Target, a PH domain-containing protein from Mucilaginibacter: MHLYTFIMDYKGGTYISQAEAADEQEAMIRWIENLETSEIKGFSKSDKRKIIKLGFSDDDKAIQITGMQNVWYFNARTKKGFAGINIIKTDK

Starting design, a 68-residue minibinder: MSELIAELRRGDVVVEVYELPGDRALLRARLEDDPDYVQELVFPDTDPEMVRQIMQRALNQVVQALAQ

Structure prediction before any mutation:
């Protein structure tokens, strides 16, 4: 198990959270399952449920940032637009 | 210093990517038939392979959202 930090850029706001997971792909699932939407303007519980239901296919998997170790990127979509998320392995 | 570095089209959906300072990229997804529909995304990678992957994902996501 490793600690991962998520930095989401969504509609002008920045939202930081953490989760423990075995790897970065499991971390994406932990991220959305644990996301507290009440503090994120324009990101509804319905948006969260749709992302969970769709899951993360091969086309949605976290991609390692070119030339970096332990930093990945992925995006998700709400009714209002894109959320861009960086994942950083921040080990204890 | 925003310079268009890539463009991808499928039907009415246009995805454009602009280079930003600091090895960042700005993606804009828009509709030609609805000029008020503009969605933006900033990501910290300007590598051509990464840009192409993110553009295809964004285009697919917009097309899927409009089909529903």
């Amino acid at each position: 198990m490793h600690l991962y930090t998520f930095i989401m850029d969504y509609k002008g706001g920045t939202y930081i959270s953490q989760a423990e997971a075995a790897d970065e792909q499991e971390a994406m699932i932990r991220w959305i399952e644990n996301l507290e939407t009440s503090e994120i303007k324009g990101f509804s519980k319905s948006d969260k449920r749709k992302i969970i239901k769709l899951g993360f296919s091969d086309d949605d998997k976290a991609i390692q940032i070119t030339g970096m170790q332990n930093v990945w990127y992925f995006n998700a979509r709400t009714k209002k637009g894109f959320a861009g998320i960086n994942i950083i392995k921040t080990d204890k | 210093m925003s310079e268009l570095i890539a463009e991808l089209r499928r039907g009415d959906v246009v995805v454009e990517v602009y280079e930003l300072p600091g090895d960042r990229a700005l993606l804009r997804a828009r509709l030609e038939d609805d000029p008020d529909y503009v969605q933006e995304l900033v990501f910290p990678d300007t590598d051509p392979e990464m840009v192409r992957q993110i553009m295809q994902r964004a285009l697919n996501q917009v097309v899927q959202a409009l089909a529903q």

The site combines target strands carrying Y73, N75, R77 and F82 with a loop that runs from the acidic D58, D59 and D60 through I63, I65 and T66. The binder meets it mainly with strand 4, the following loop and helix 1. All structures and outcomes here are computed, and none has been checked by experiment. The starting design is the first lead.

## Candidate 1

Q39→E/L41→N/R57→E alters binder strand 4 and the helix. Q39 hydrogen-bonds to the target's G81 backbone, L41 lies against target N75 and F82, and R57 bonds to the backbone of target D59, D60 and K61. The variant is predicted to engage the target far less strongly than the current lead. No reliable pose emerges. A carboxylate beside the acidic loop and a polar replacement for leucine are both plausible causes.

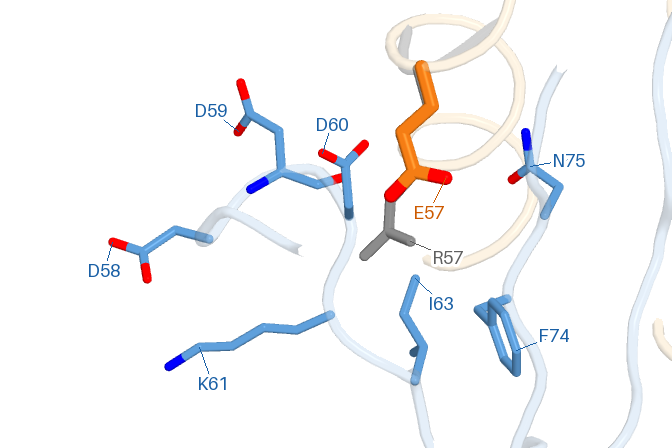
R57→E laid onto the earlier design's pose near target D59, D60 and K61, with the old side chain gray, the new one orange and target residues blue. Here and below, any dashes link polar atoms that lie close in one sampled model; the discussion ignores those that don't recur across predictions.

## Candidate 2

D47→M/M50→R/Q53→R replaces a loop residue touching target T66 and helix residues touching target I63, with M50 also reaching target Y73. Introducing these substitutions greatly decreases predicted affinity. The binder's placement is uncertain, so contacts cannot identify the cause.

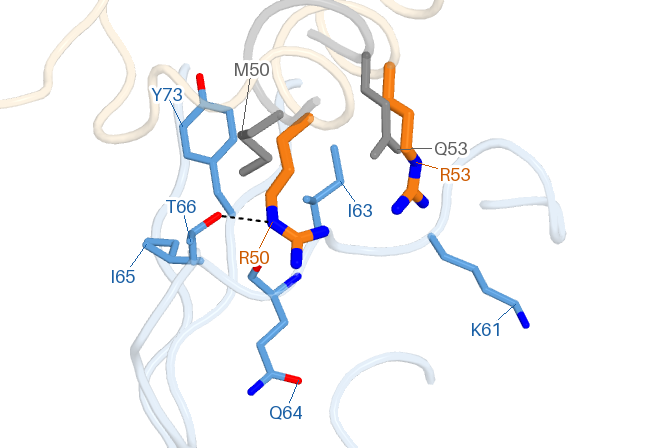
M50→R/Q53→R near target I63, Q64 and Y73.

## Candidate 3

E40→K/R57→Q/Q61→F changes a strand residue that grazes target F82, the arginine at the acidic loop, and a helix glutamine that hydrogen-bonds to target N75. Predicted binding after the change is greatly reduced, and no dependable complex forms. Glutamine lacks arginine's reach and charge, and phenylalanine has no polar group to offer, so either may contribute.

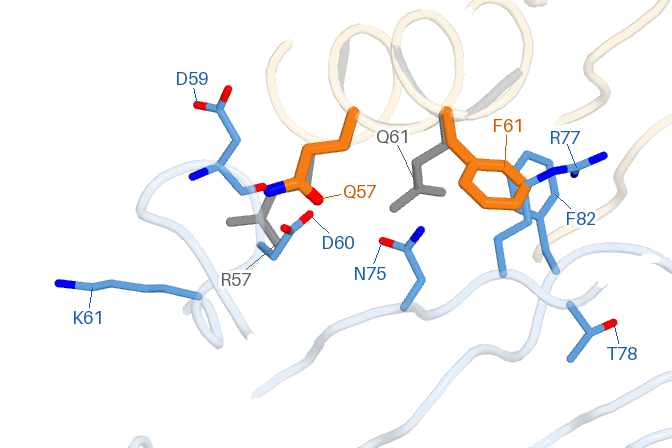
R57→Q/Q61→F laid onto the earlier design's pose near target D60, N75 and F82.

## Candidate 4

R57→Q/Q61→E changes only the helix residues that bond to the target's acidic loop and N75. This variant is expected to bind much more weakly than the current lead. Its pose is unresolved. Removing a positive charge and adding a negative one near the target's aspartates is probably unfavorable.

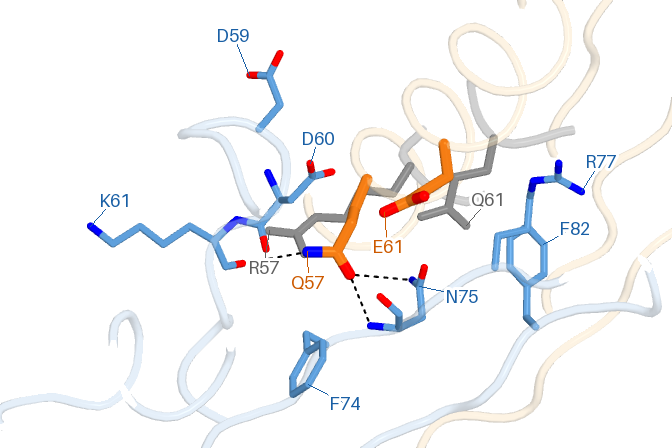
R57→Q/Q61→E near target D59, D60, N75 and R77.

## Candidate 5

In F43→R/Q61→N, the original strand phenylalanine rests on target Y73, and the glutamine contacts target N75, R77 and F82. The pair sharply lowers computed affinity and leaves no credible pose. Lost aromatic packing could explain this, as could an amide too short to reach its partner.

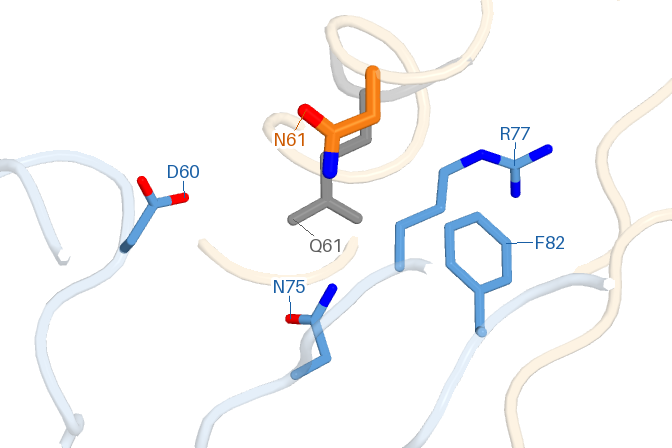
Q61→N laid onto the earlier design's pose near target N75, R77 and F82.

## Candidate 6

D23→R replaces a binder loop residue with no stable target contact. Predicted binding improves, and this candidate becomes the lead. R23 hydrogen-bonds to the target's T66 backbone, while binder M50 gains contact with target I65 and binder I54 with target I63. The long hydrogen-bond donor probably secures an edge of the site that aspartate cannot reach.

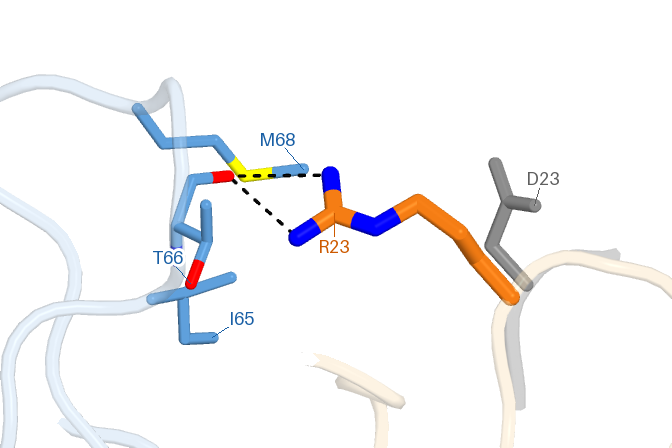
D23→R near target I65, T66 and M68.

## Candidate 7

M50→R/V62→Y alters helix residues that touch target I63 and I65 (M50) and target F82 (V62). The variant is modelled as engaging the target less strongly than the current lead. R50 keeps the I63 contact and bonds to the target's Q64 backbone, but Y62 only brushes target R77. Binder Y37 loses its bond to target R77, and binder D45 its contact with target I65. These losses may outweigh the gain, but neither substitution can be singled out.

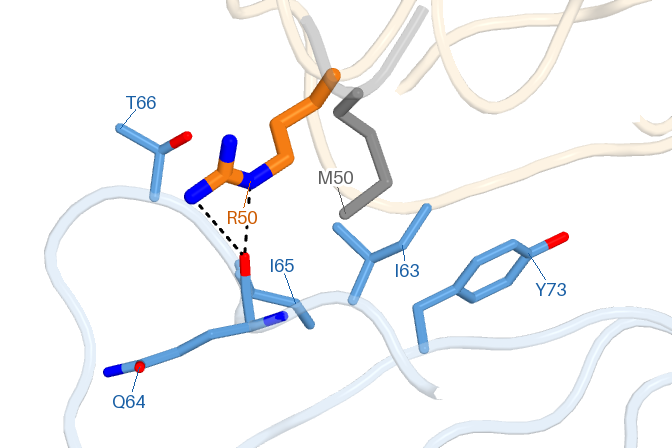
M50→R near target I63, Q64 and I65.

## Candidate 8

Q39→E/M50→R pairs the same methionine replacement with a change to the strand glutamine lying against target F82. Introducing both increases predicted affinity, and both carry forward. E39 forms a salt bridge with target R77 and contacts target G81 and F82, while R50 again bonds to the target's Q64 backbone. Binder V42 gains a backbone hydrogen bond to target Y73. Charge pairing is a likely contributor, although E39 is never tested alone.

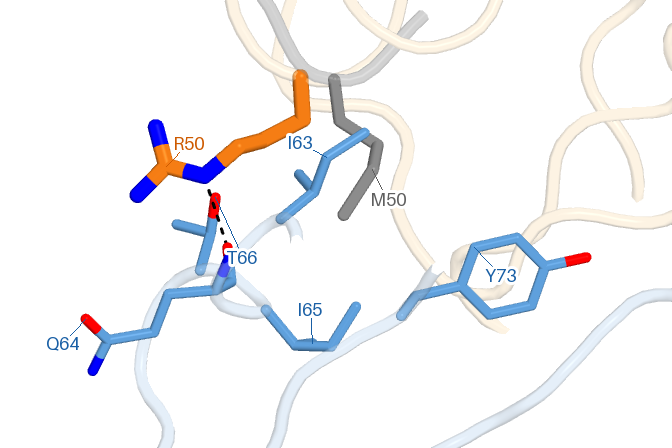
M50→R near target I63, Q64 and Y73.

## Candidate 9

E40→F/D47→S/R57→K changes residues that graze target F82, touch target T66 and bond to the backbone of target D60 and K61, respectively. Computed binding falls steeply, with no trustworthy pose. Lysine retains the charge, so arginine's broad hydrogen-bonding head may matter, but the accompanying substitutions could also be responsible.

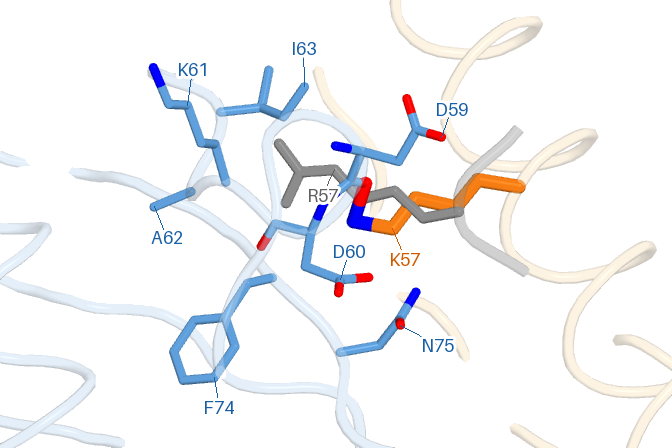
R57→K near target D59, D60 and K61.

## Candidate 10

F43→Y/P44→G/Q68→R replaces neighboring strand and loop residues that rest on target Y73, plus the terminal glutamine, which lightly touches target K50. The variant is predicted to bind far less strongly than the current lead and cannot be placed reliably. Glycine may loosen the loop, the added hydroxyl may fit poorly, or arginine may repel the target lysine.

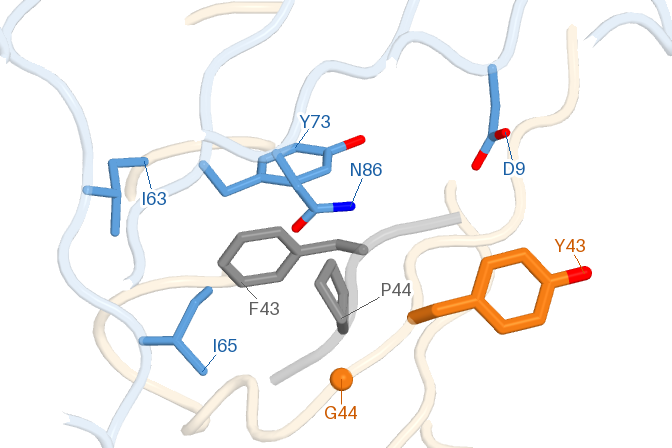
F43→Y/P44→G laid onto the earlier design's pose near target I65, Y73 and N86.

## Candidate 11

A29→G removes a methyl group on binder strand 3 that contacts target F82. The substitution decreases predicted affinity. G29 scarcely reaches the ring, although binder L27 now touches it. Glycine's poor strand propensity may matter as much as the lost packing.

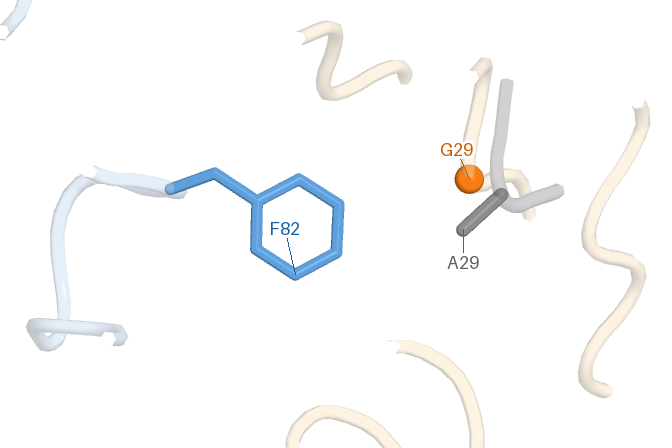
A29→G beside target F82.

## Candidate 12

D47→H/M55→A/V62→Y changes the loop residue on target T66, a helix residue without lasting target contact, and the valine on target F82. Modelled binding improves, and all three enter the lead. H47 keeps the T66 contact, A55 makes none, and Y62 now lies against target F82, unlike in candidate 7. Binder L41 gains target A83, and binder P44 gains target I65 and N86. Broader packing may outweigh the loss of binder A29's contact and the hydrogen bonds of binder Y37 and V42, though credit cannot be divided.

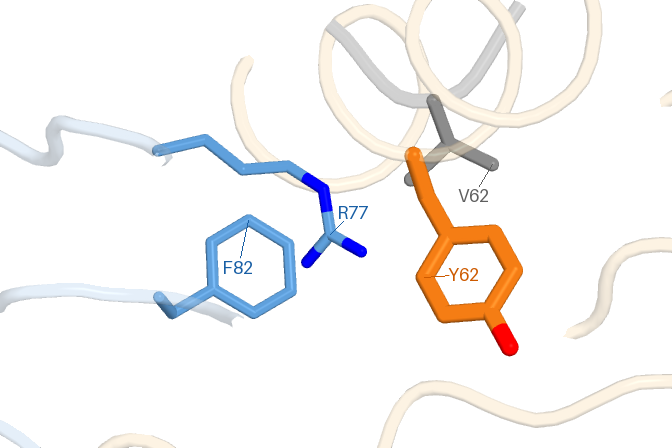
V62→Y near target R77 and F82.

## Candidate 13

R23→Q/Q61→A replaces residues that hydrogen-bond to the target backbone at T66 and N75, respectively. The variant is expected to engage the target much less strongly than the current lead. Q23 holds no stable contact, and A61 touches only target R77, giving up target N75 and F82. Losing polar anchors on both sides of the site probably explains the drop.

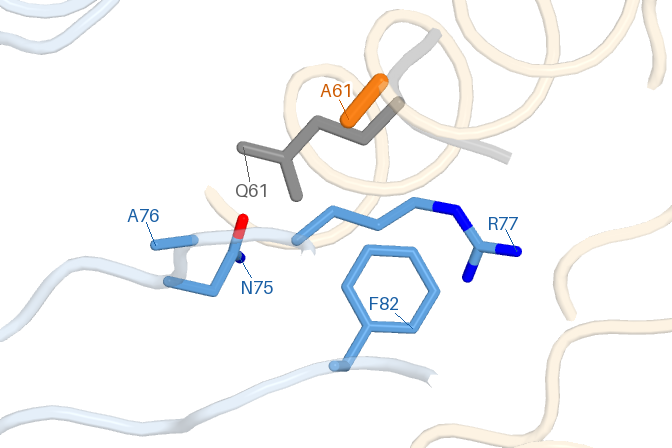
Q61→A near target N75, R77 and F82.

## Candidate 14

L41→I/F43→Y/D45→G alters strand residues covering target N75, F82, A83 and Y73, and the loop aspartate that bonds to target T66. Together they greatly reduce predicted affinity, and no pose is well defined. Loss of the aspartate's side chain is a plausible cause, but the subtler strand changes may also disturb a close fit.

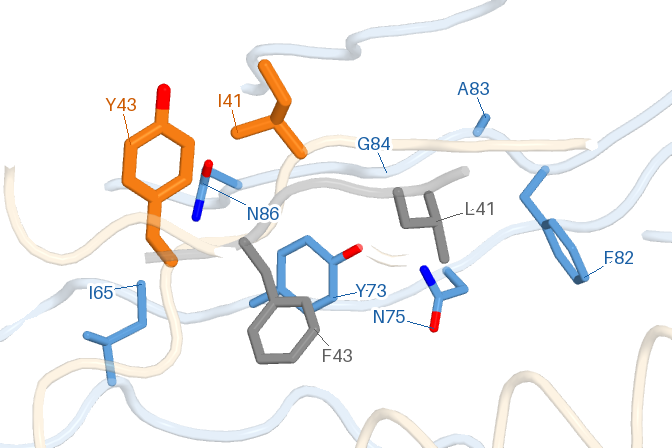
L41→I/F43→Y near target Y73, N75, F82 and A83.

## Candidate 15

H47→N/I54→Y changes the loop residue on target T66 and the helix isoleucine that meets target I63 and Y73. Predicted binding is greatly reduced. N47 retains its contact, and Y54 adds hydrogen bonds to the backbone of target I63 and Y73. However, binder L41, P44 and Q61 lose packing against target A83, N86 and N75, respectively. The bulky ring may shift the interface at a cost the new bonds cannot repay, though its effect is not isolated.

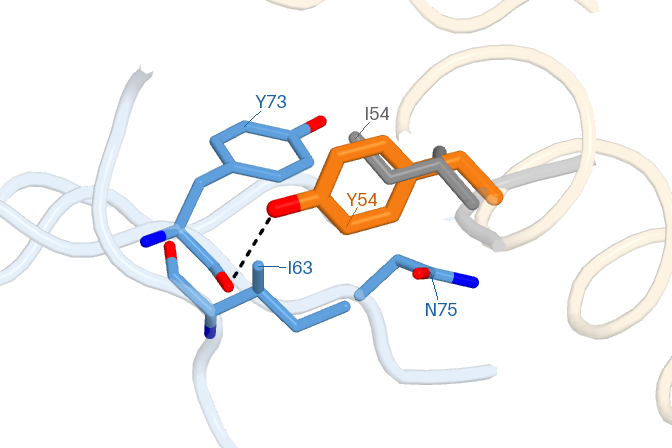
I54→Y near target I63, Y73 and N75.

## Candidate 16

R23→F/V42→L replaces the arginine bonded to the target's T66 backbone and a strand valine that skims target Y73. The variant binds less strongly than the current lead in the prediction. F23 rests on target T66 without a hydrogen bond, and L42 remains marginal. Binder D45 also loses contact with target I65. The result suggests that packing at position 23 does not replace arginine's bond.

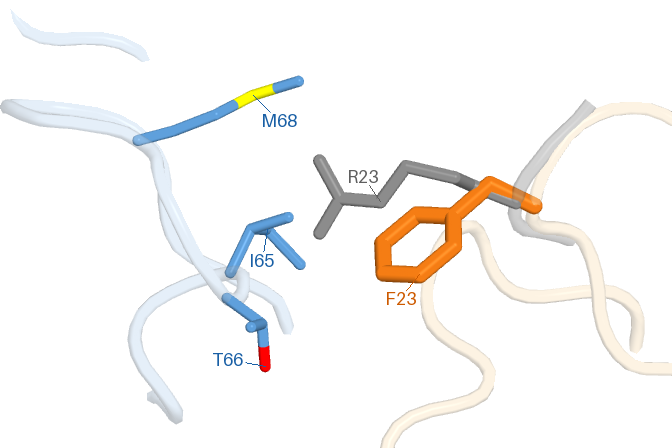
R23→F near target I65, T66 and M68.

## Candidate 17

I54→N alone replaces the isoleucine touching target I63 and Y73. Introducing it sharply decreases computed affinity. N54 keeps target Y73 but loses target I63, and binder L41 and P44 give up contacts with target A83, I65 and N86. Taken with candidate 15, this suggests that the patch needs a nonpolar side chain of moderate size.

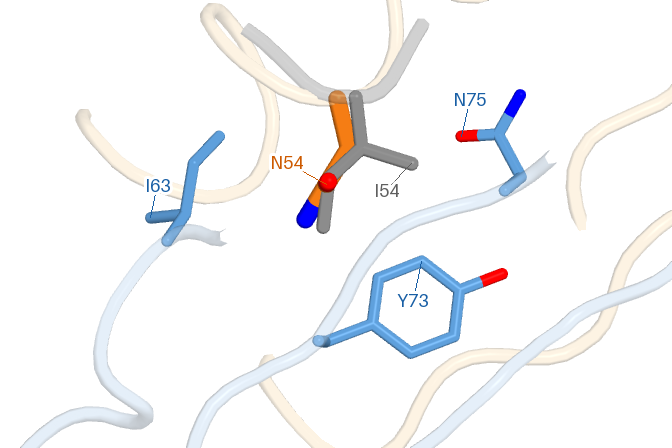
I54→N near target I63, Y73 and N75.

## Candidate 18

Q64→E changes a binder helix residue that only grazes target L54. Predicted binding is essentially unchanged, and the lead is retained. E64 has no persistent target contact, consistent with a peripheral position that tolerates the charge.

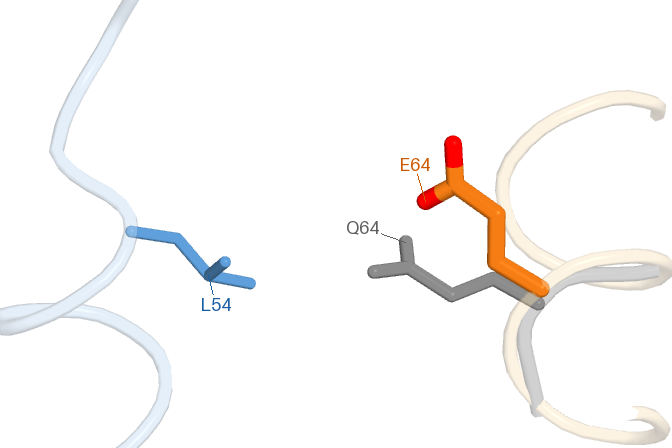
Binder Q64→E near target L54.

## Candidate 19

Y62→A removes the helix tyrosine lying against target F82. The variant is predicted to engage the target less strongly than the current lead. A62 barely reaches target R77 and F82, and restored contacts from binder A29 and Y37 do not compensate. The ring probably contributes useful packing here, although this comparison does not test it against the original valine.

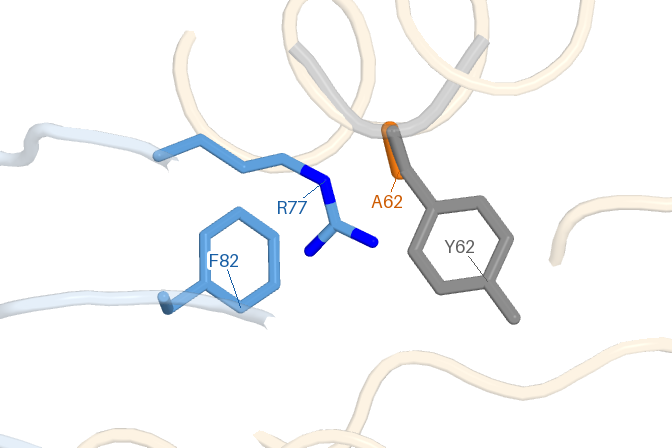
Y62→A near target R77 and F82.

## Final design and target preferences

Candidate 12 is the best design overall, carrying D23→R/Q39→E/D47→H/M50→R/M55→A/V62→Y. It has a confidently modelled interface and is predicted to bind far more strongly than the starting design.

Final sequence: MSELIAELRRGDVVVEVYELPGRRALLRARLEDDPDYVEELVFPDTHPERVRQIAQRALNQYVQALAQ

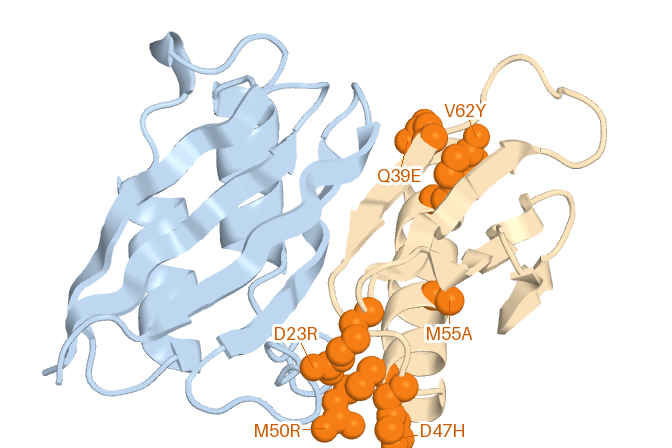
The final complex, with the target pale blue, the binder pale orange and side chains that differ from the start as orange spheres.

The predictions favor a nonpolar center: a medium-sized aliphatic residue at binder position 54 against target I63 and Y73, and a large ring at position 62 against target F82. Binder L41, F43 and P44 extend this packing in the preferred design.

Around that center, they favor side chains that bond to the target's backbone: binder R23 and D45 at target T66, R50 at target Q64, R57 at the acidic loop, and Q61 at target N75. Binder E39 complements the charge of target R77. Single substitutions directly support R23, A29, I54 and Y62, whereas the other preferences rest on combined changes.

The predictions argue against asparagine, and probably tyrosine, at binder position 54, glycine at 29 and alanine at 62. Every candidate that replaces binder L41, F43, P44, D45, R57 or Q61 is predicted to bind far more weakly, so these residues are best retained, while peripheral position 64 accepts either glutamine or glutamate.